Side-chain swaps in a minibinder against a Magnetococcus anti-sigma-factor antagonist

A cysteine set between a lysine and a valine on one helix marks the edge of the site considered here, a largely helical, nonpolar face of an anti-sigma-factor antagonist from Magnetococcus. The binder is an 89-residue miniprotein. All structures and outcomes are computational predictions, so every effect on binding is computed rather than measured in an experiment.

Target sequence: MFELHVEGSSARLQLTGDLTIQQAAELKESCVQAVQSGDSLVLNLSGVTRIDLAGLQILCAMHRALVDEGKSLTLQGEIPKPFKETVHIAGFQGCLSADQTRLWK

Starting binder sequence: SKMEELKKKFKELADELIKLMEENYDPENEGAKQLIKYFKFWKDLPPEWFPYKEGVDYIKRELKKNFGDNPEKKEVLKELLDVVDEMLQ

Predicted structure:
């Protein structure tokens, strides 16, 4: 389930469930809309249960798009263990920190 | 335009890589099946959604792990990634 809520120039994107190749088209559309919806985005990943290379690449691409437009991305809530494990195994730590800024700890 | 030519070349190389993978995968290897699905997804993405270098390096490792070494796949993958690098400049 992917919910985008926009209030003024702020957007909040809540992602729950699986972020795998099976959800990639819907996830991509939600991320495109989120990038276009304001100057700041709050991303909540706490409900994510699984992620694969497709899901991770889409989220990294969203972050890249926000940074390229001078917009901010803030993570809200605890980052799920499956997400942290996939970032580590795939070596994606740097893709979300183009200028050494890191989104997750 | 140059970008349209690069996108066409990317799709052709991705289709060739997919064919090589489908001809050589072990049907019980879930990693191989996921890679085939991933490239089918990836070939139609706009360039701004392509993975960073870390994602490309991960793809290379997964191909080696799940399909072993095949000179045709290595060459096609290299050409595909060179096109990706040019698109992201």
């Amino acid at each position: 389930m992917f919910e985008l809520h926009v209030e003024g120039s702020s957007a909040r994107l809540q992602l729950t469930g699986d972020l795998t190749i099976q959800q990639a088209a819907e996830l991509k559309e939600s991320c495109v809309q989120a990038v276009q919806s304001g100057d700041s985005l709050v991303l909540n990943l706490s409900g994510v249960t699984r992620i694969d290379l497709a899901g991770l690449q889409i989220l990294c691409a969203m972050h890249r798009a926000l940074v390229d437009e001078g917009k901010s991305l803030t993570l809200q809530g605890e980052i799920p263990k499956p997400f942290k494990e996939t970032v580590h195994i795939a070596g994606f730590q740097g893709c979300l920190s183009a200028d050494q800024t890191r989104l997750w700890k | 335009s140059k970008m349209e030519e690069l996108k066409k070349k990317f799709k052709e190389l991705a289709d060739e890589l997919i064919k090589l993978m489908e001809e050589n995968y072990d049907p019980e290897n879930e990693g191989a099946k996921q890679l085939i699905k991933y490239f089918k997804f990836w070939k139609d993405l706009p360039p701004e959604w392509f993975p960073y270098k870390e994602g490309v390096d991960y793809i290379k490792r997964e191909l080696k792990k799940n399909f072993g070494d095949n000179p045709e796949k290595k060459e096609v993958l290299k050409e595909l990634l060179d096109v990706v690098d040019e698109m992201l400049q």

The starting binder meets the target with its second and third helices and the loop between them. Each round makes one or more swaps in the binder and compares the variant with the parent sequence, the best design up to that point.

Round 1 changes arginine 61 to threonine and leucine 88 to alanine. Arg61, on the third helix, grazes target Ile89 and Ala90, while Leu88, on the fourth, grazes target Arg64. The variant ranks lower and is dropped. It cannot be placed reliably on the target, and such faint original contacts do not explain the loss.

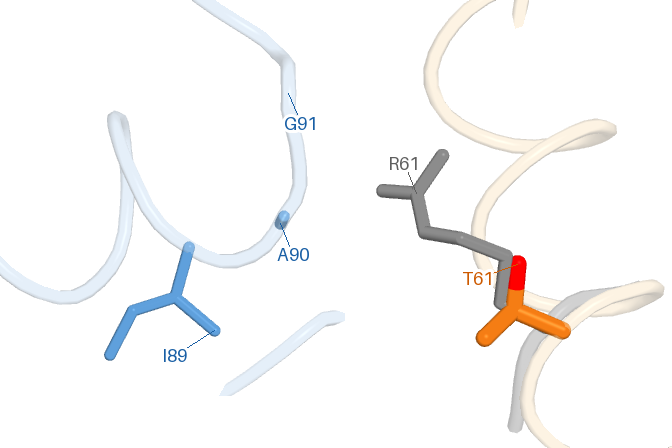
Arginine 61 to threonine near target Ile89, Ala90 and Gly91, with the old side chain in gray, the new one in orange and target residues in blue. Throughout, dashed lines are the polar contacts of just the one model drawn; a bond that most other predictions lack is treated as absent in the text.

Round 2 changes phenylalanine 41 to valine and isoleucine 59 to alanine. From the second helix, Phe41 rests against target Ile21, Ala24 and Ile58; from the third, Ile59 meets target Leu53. The pair is predicted to be deleterious and is discarded. No dependable binding mode emerges. Both swaps remove nonpolar bulk from hydrophobic contacts, so either could be responsible.

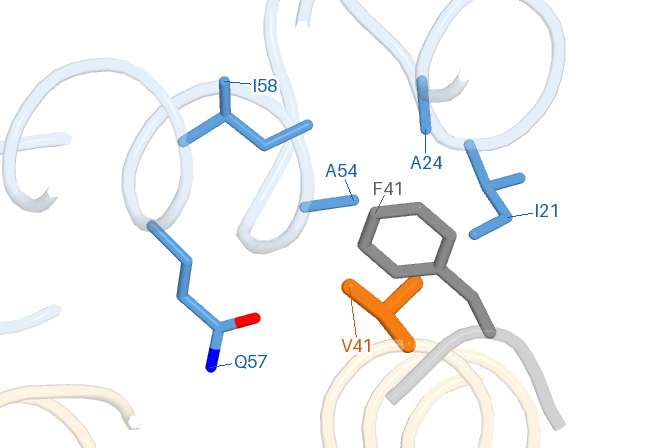
Phenylalanine 41 to valine, with target Ile21, Ala24 and Ile58.

Round 3 alters the loop, changing leucine 45 to isoleucine and glutamate 48 to asparagine. Leu45 lies against target Lys28, and Glu48 only brushes target Ala61 and Arg64. The result is predicted to be neutral, so the parent sequence stays. Ile45 keeps the Lys28 contact, while Asn48 has no lasting partner. Binder Trp49 gains contact with target Met62, but backbone hydrogen bonds from binder Trp49 to target Gln57 and from binder Phe50 to target Arg64 disappear. The gains and losses may offset each other.

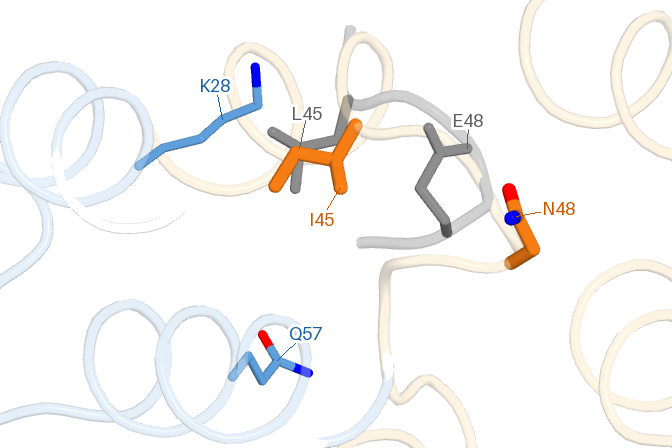
Leucine 45 to isoleucine and glutamate 48 to asparagine, with target Lys28 and Gln57.

Round 4 changes phenylalanine 41 to isoleucine and arginine 61 to tryptophan. Phe41 covers target Ile21, Ala24 and Ile58, and Arg61 skims target Ile89 and Ala90. This variant scores below the parent sequence and is not kept. Its placement is uncertain. A branched isoleucine may not match the reach of the flat ring, although the two swaps are not separated here.

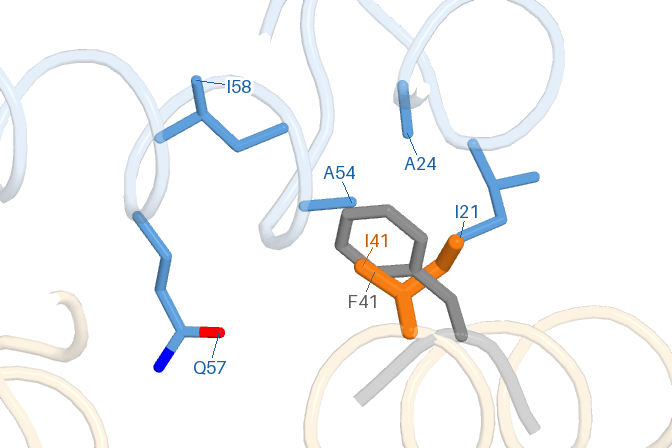
Phenylalanine 41 to isoleucine, with target Ile21, Ala24 and Ile58.

Round 5 changes tyrosine 38 to tryptophan, tyrosine 52 to leucine and arginine 61 to tryptophan. Tyr38, on the second helix, contacts target Leu53 and Ala54. Tyr52, in the loop, leans on target Arg64 and Cys95 and hydrogen bonds to the Cys95 backbone, while Arg61 lies at the fringe. The variant ranks about level with the parent sequence, which is retained. Trp38 keeps the old contacts and adds packing and a hydrogen bond with target Gln57. Leu52 merely brushes Arg64, Trp61 makes no stable contact, and binder Trp49 loses its backbone bond to Gln57. That Trp61 is tolerated here points toward Ile41 as the likelier problem in round 4.

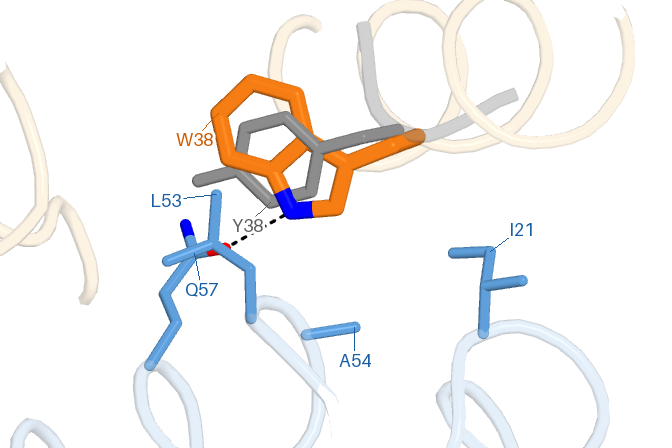
Tyrosine 38 to tryptophan, with target Leu53, Ala54 and Gln57.

Round 6 changes only tyrosine 38 to valine, replacing the ring that sits on target Leu53 and Ala54. The swap is expected to hurt binding and is set aside. The model gives no trustworthy complex. In this parent sequence, the other contacts may be unable to make up for the lost ring.

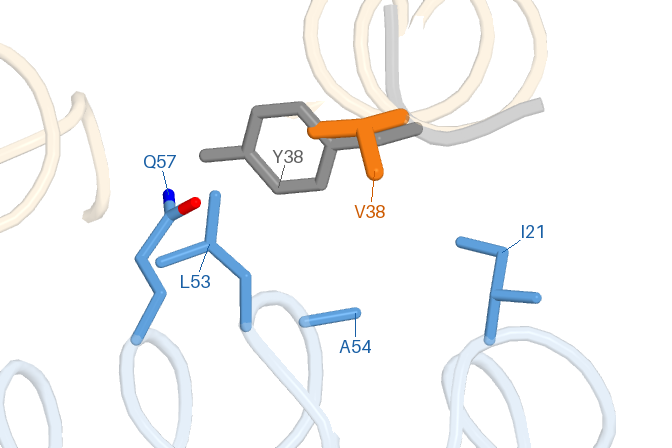
Tyrosine 38 to valine, with target Ile21, Leu53, Ala54 and Gln57.

Round 7 changes proline 51 to lysine, at a loop position that presses against target Gln57. The variant ranks lower, leaving the parent sequence in place. Its docking is unresolved. Proline restricts the backbone, so a flexible lysine may loosen the loop, and it also brings positive charge toward target Arg64.

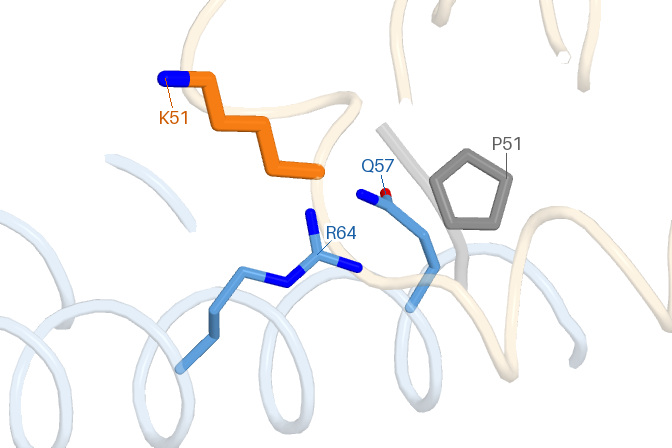
Proline 51 to lysine, laid onto the earlier design's pose, with target Gln57 and Arg64.

Round 8 changes glutamine 34 to methionine, phenylalanine 41 to alanine and leucine 45 to phenylalanine. Gln34, on the second helix, lightly touches target Ile21 and Asp52, Phe41 covers the patch around target Ile58, and Leu45 meets target Lys28. Together the swaps are predicted to be deleterious, and none is kept. No reliable interface is modelled. Removing the ring at 41 is a plausible cause, in line with rounds 2 and 4, but it is never tested alone.

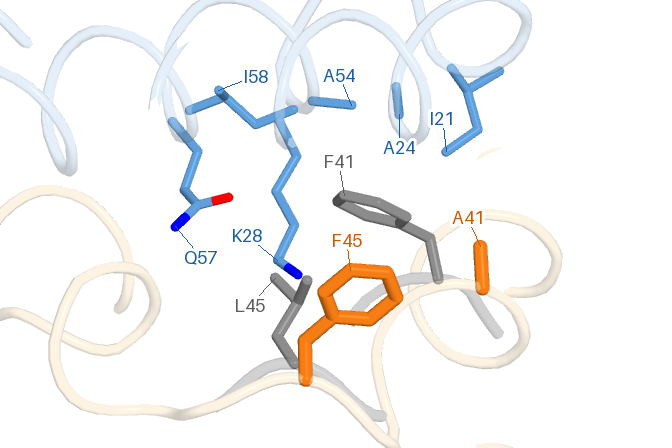
Phenylalanine 41 to alanine and leucine 45 to phenylalanine, laid onto the earlier design's pose, with target Ile21, Ala24, Lys28 and Ile58.

Round 9 changes glutamine 34 to arginine and tryptophan 49 to valine. Gln34 is peripheral, whereas Trp49 reaches from the loop into a pocket of target Lys28, Cys31, Val32, Ile58 and Ala61, with its backbone bonded to target Gln57. The variant scores below the parent sequence and is dropped. Where it would sit is unclear, but valine would probably leave much of the pocket empty.

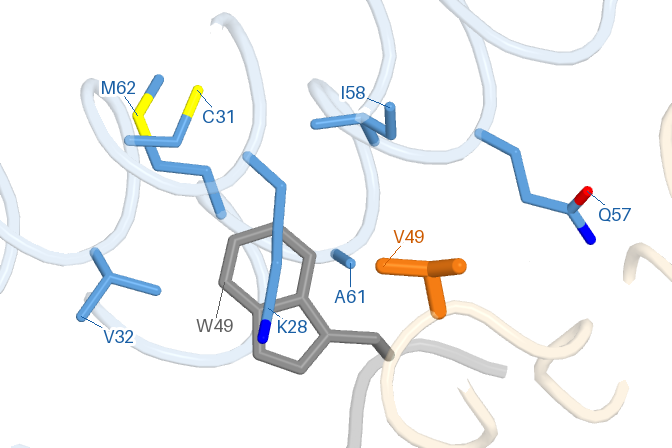
Tryptophan 49 to valine, with target Lys28, Cys31, Val32, Ile58 and Ala61.

Round 10 changes tyrosine 38 to valine, tryptophan 49 to leucine and tyrosine 52 to glycine. These rings contact, respectively, target Leu53 and Ala54, the Cys31 pocket, and target Arg64 and Cys95. The combination is expected to hurt and goes no further. It yields no convincing complex, and with so much aromatic surface removed at once, no single swap can be blamed.

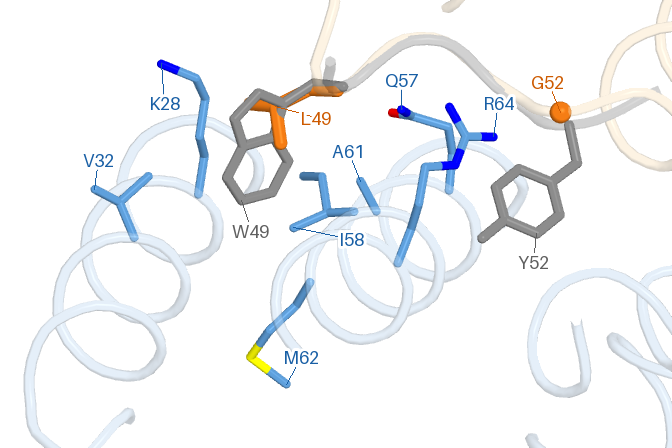
Tryptophan 49 to leucine and tyrosine 52 to glycine, laid onto the earlier design's pose, with target Lys28, Val32, Ile58, Ala61 and Arg64.

Round 11 changes tyrosine 52 to histidine, replacing the residue that lies on target Arg64 and Cys95 and bonds to the Cys95 backbone. The variant ranks far higher and becomes the parent sequence. His52 gives up those contacts and settles against target Phe92. A compact, polar ring may let the loop seat better than tyrosine does. Smaller size alone seems insufficient, since the variants with leucine or glycine here, both carrying other swaps, show no gain.

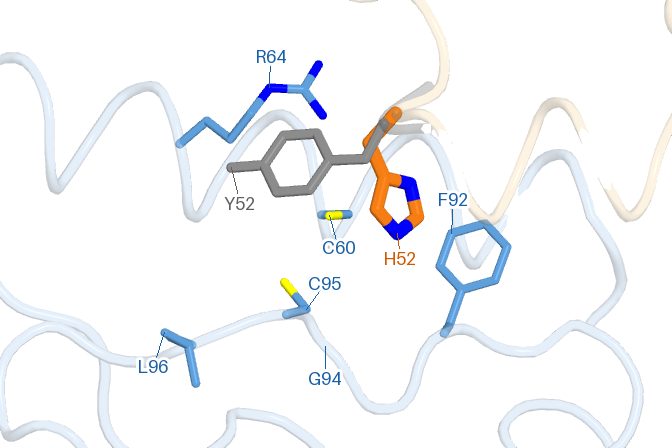
Tyrosine 52 to histidine, with target Arg64, Phe92 and Cys95.

Round 12 changes tyrosine 38 to phenylalanine and phenylalanine 41 to tryptophan. Tyr38 now touches target Leu53, Ala54 and Gln57 and hydrogen bonds to Gln57, while Phe41 still covers target Ile21, Ala24 and Ile58. The variant scores far below the parent sequence and is discarded. Phe38, lacking the hydroxyl, loses Gln57, and Trp41 spreads onto Ala54 and Gln57. The larger ring may crowd the interface, and the lost hydrogen bond may add to the cost.

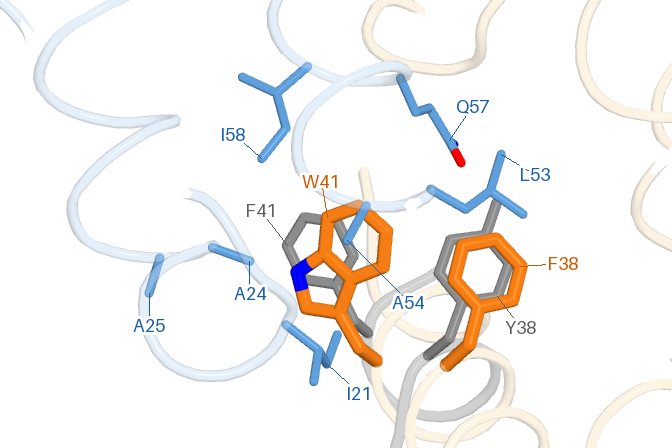
Phenylalanine 41 to tryptophan and tyrosine 38 to phenylalanine, with target Ile21, Ala24, Leu53, Ala54, Gln57 and Ile58.

Round 13 changes glycine 55 to isoleucine, lysine 73 to valine and glutamate 79 to lysine. Gly55, on the third helix, scarcely reaches target Leu53 and Phe92, and the other two, on the fourth helix, have no persistent target contact. The set is predicted to be beneficial, and all three swaps are carried forward. Ile55 packs against target Leu56, Gln57 and Phe92, while Val73 and Lys79 stay out of the interface. Filling the space beside glycine is the likeliest explanation, though no variant isolates it.

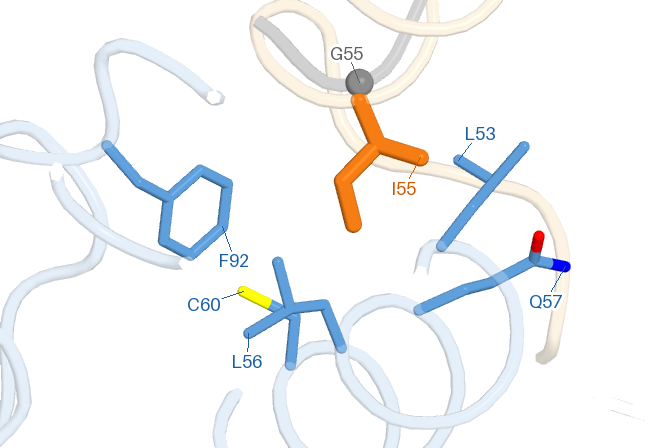
Glycine 55 to isoleucine, with target Leu53, Leu56, Gln57 and Phe92.

Round 14 changes tyrosine 38 to valine and phenylalanine 50 to leucine. Tyr38 contacts target Leu53, Ala54 and Gln57, hydrogen bonding to the last, and the backbone of Phe50 bonds to target Arg64. The variant ranks higher and becomes the parent sequence. Val38 lies against target Ile21 and Ala54, and Leu50 only skims Gln57. Binder Trp42 now packs on Leu53 and hydrogen bonds to Gln57, binder Phe41 gains target Ala25, and the backbone bonds from binder positions 48 and 50 to Arg64 are gone. Trp42 appears to take over the role of Tyr38. The same valine ranks lower in round 6, so its value probably depends on Leu50 or on the swaps adopted since.

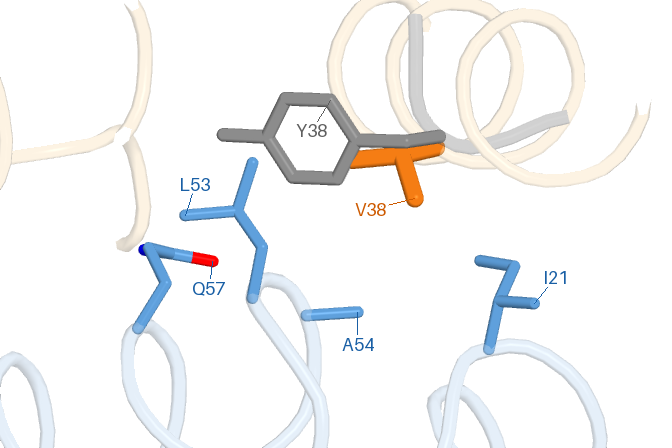
Tyrosine 38 to valine, with target Ile21, Leu53, Ala54 and Gln57.

Round 15 changes leucine 45 to isoleucine, proline 46 to arginine and isoleucine 55 to aspartate. Leu45 rests on target Lys28, Pro46 grazes it, and Ile55 sits among target Leu53, Leu56, Gln57 and Phe92. The swaps are expected to hurt, so the parent sequence stands. Ile45 keeps its contact, but Arg46 puts a positive charge beside Lys28, and Asp55 only brushes target Gln57, Cys60 and Phe92. Charge repulsion and lost packing seem to outweigh new hydrogen bonds from the binder Leu50 backbone to Gln57 and from binder Tyr58 to the Leu53 backbone.

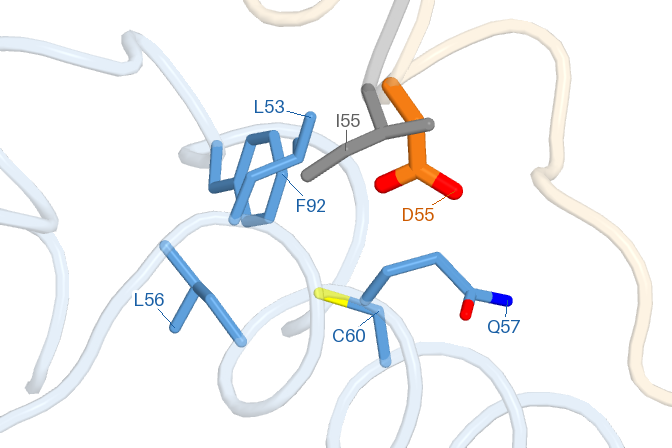
Isoleucine 55 to aspartate, with target Leu53, Leu56, Gln57, Cys60 and Phe92.

Round 16 changes tryptophan 49 to phenylalanine and glutamate 62 to lysine. Trp49 fills the Cys31 pocket as far as target Met62, and Glu62, on the third helix, lies against target Leu53. The variant ranks far lower and is not kept. Phe49 retains most pocket contacts and the backbone bond but falls short of Met62, and Lys62 leaves Leu53. Binder Gln34, Val38 and Trp42 also lose their packing on target Ile21, Ala54 and Leu53, respectively. Either swap may have shifted the second helix off its seat.

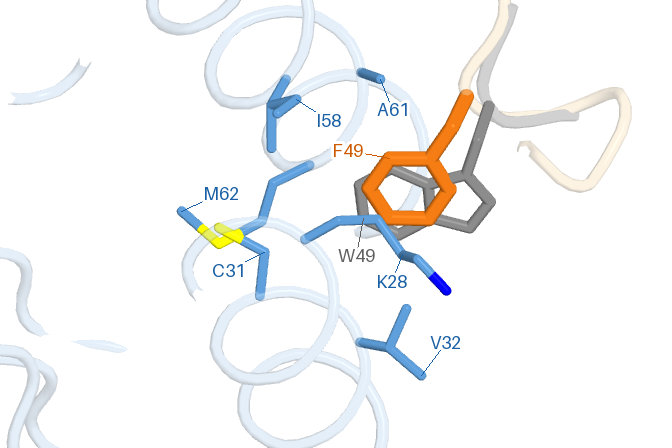
Tryptophan 49 to phenylalanine, with target Lys28, Cys31, Val32, Ile58, Ala61 and Met62.

The best design overall is that of round 14, carrying Val38, Leu50, His52, Ile55, Val73 and Lys79. It ranks far higher than the start, and its interface is predicted with confidence. In this model binder His52 lies against target Ala61 and Arg64 rather than Phe92.

Final binder sequence: SKMEELKKKFKELADELIKLMEENYDPENEGAKQLIKVFKFWKDLPPEWLPHKEIVDYIKRELKKNFGDNPEVKEVLKKLLDVVDEMLQ

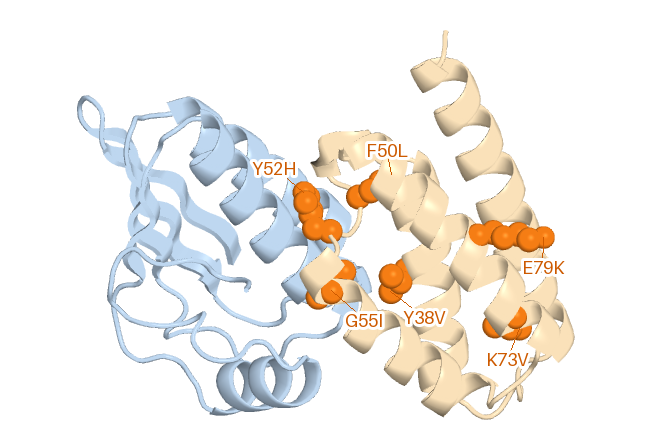
The whole final complex, with the target in pale blue, the binder in pale orange and side chains that differ from the start as orange spheres.

The predictions favor a binder that fills this face with closely fitted nonpolar side chains. They favor tryptophan at binder position 49 for the pocket running from target Lys28 and Cys31 to Met62, and phenylalanine at 41 over target Ile21, Ala24, Ala25 and Ile58. Every variant replacing either ranks lower, though always alongside other swaps. The loop does best with proline at 51 and histidine at 52, and position 55 suits a hydrophobic residue such as isoleucine against target Leu56 and Phe92. Target Leu53 is covered by binder Trp42, Ile55, Tyr58, Ile59 and Glu62, and valine at 38 is favored only in a setting where Trp42 engages Leu53 and Gln57.

Polar contacts complete the modelled interface: binder Trp42 and the Trp49 backbone bond to target Gln57, binder Gln34 to target Gln22, and binder Arg61 to the backbone of target Ile89 and Ala90, while binder Glu54 forms a salt bridge with target Arg64. The predictions argue against smaller residues at 49, resizing the ring at 41, lysine at 51, an acid at 55 and positive charge beside target Lys28.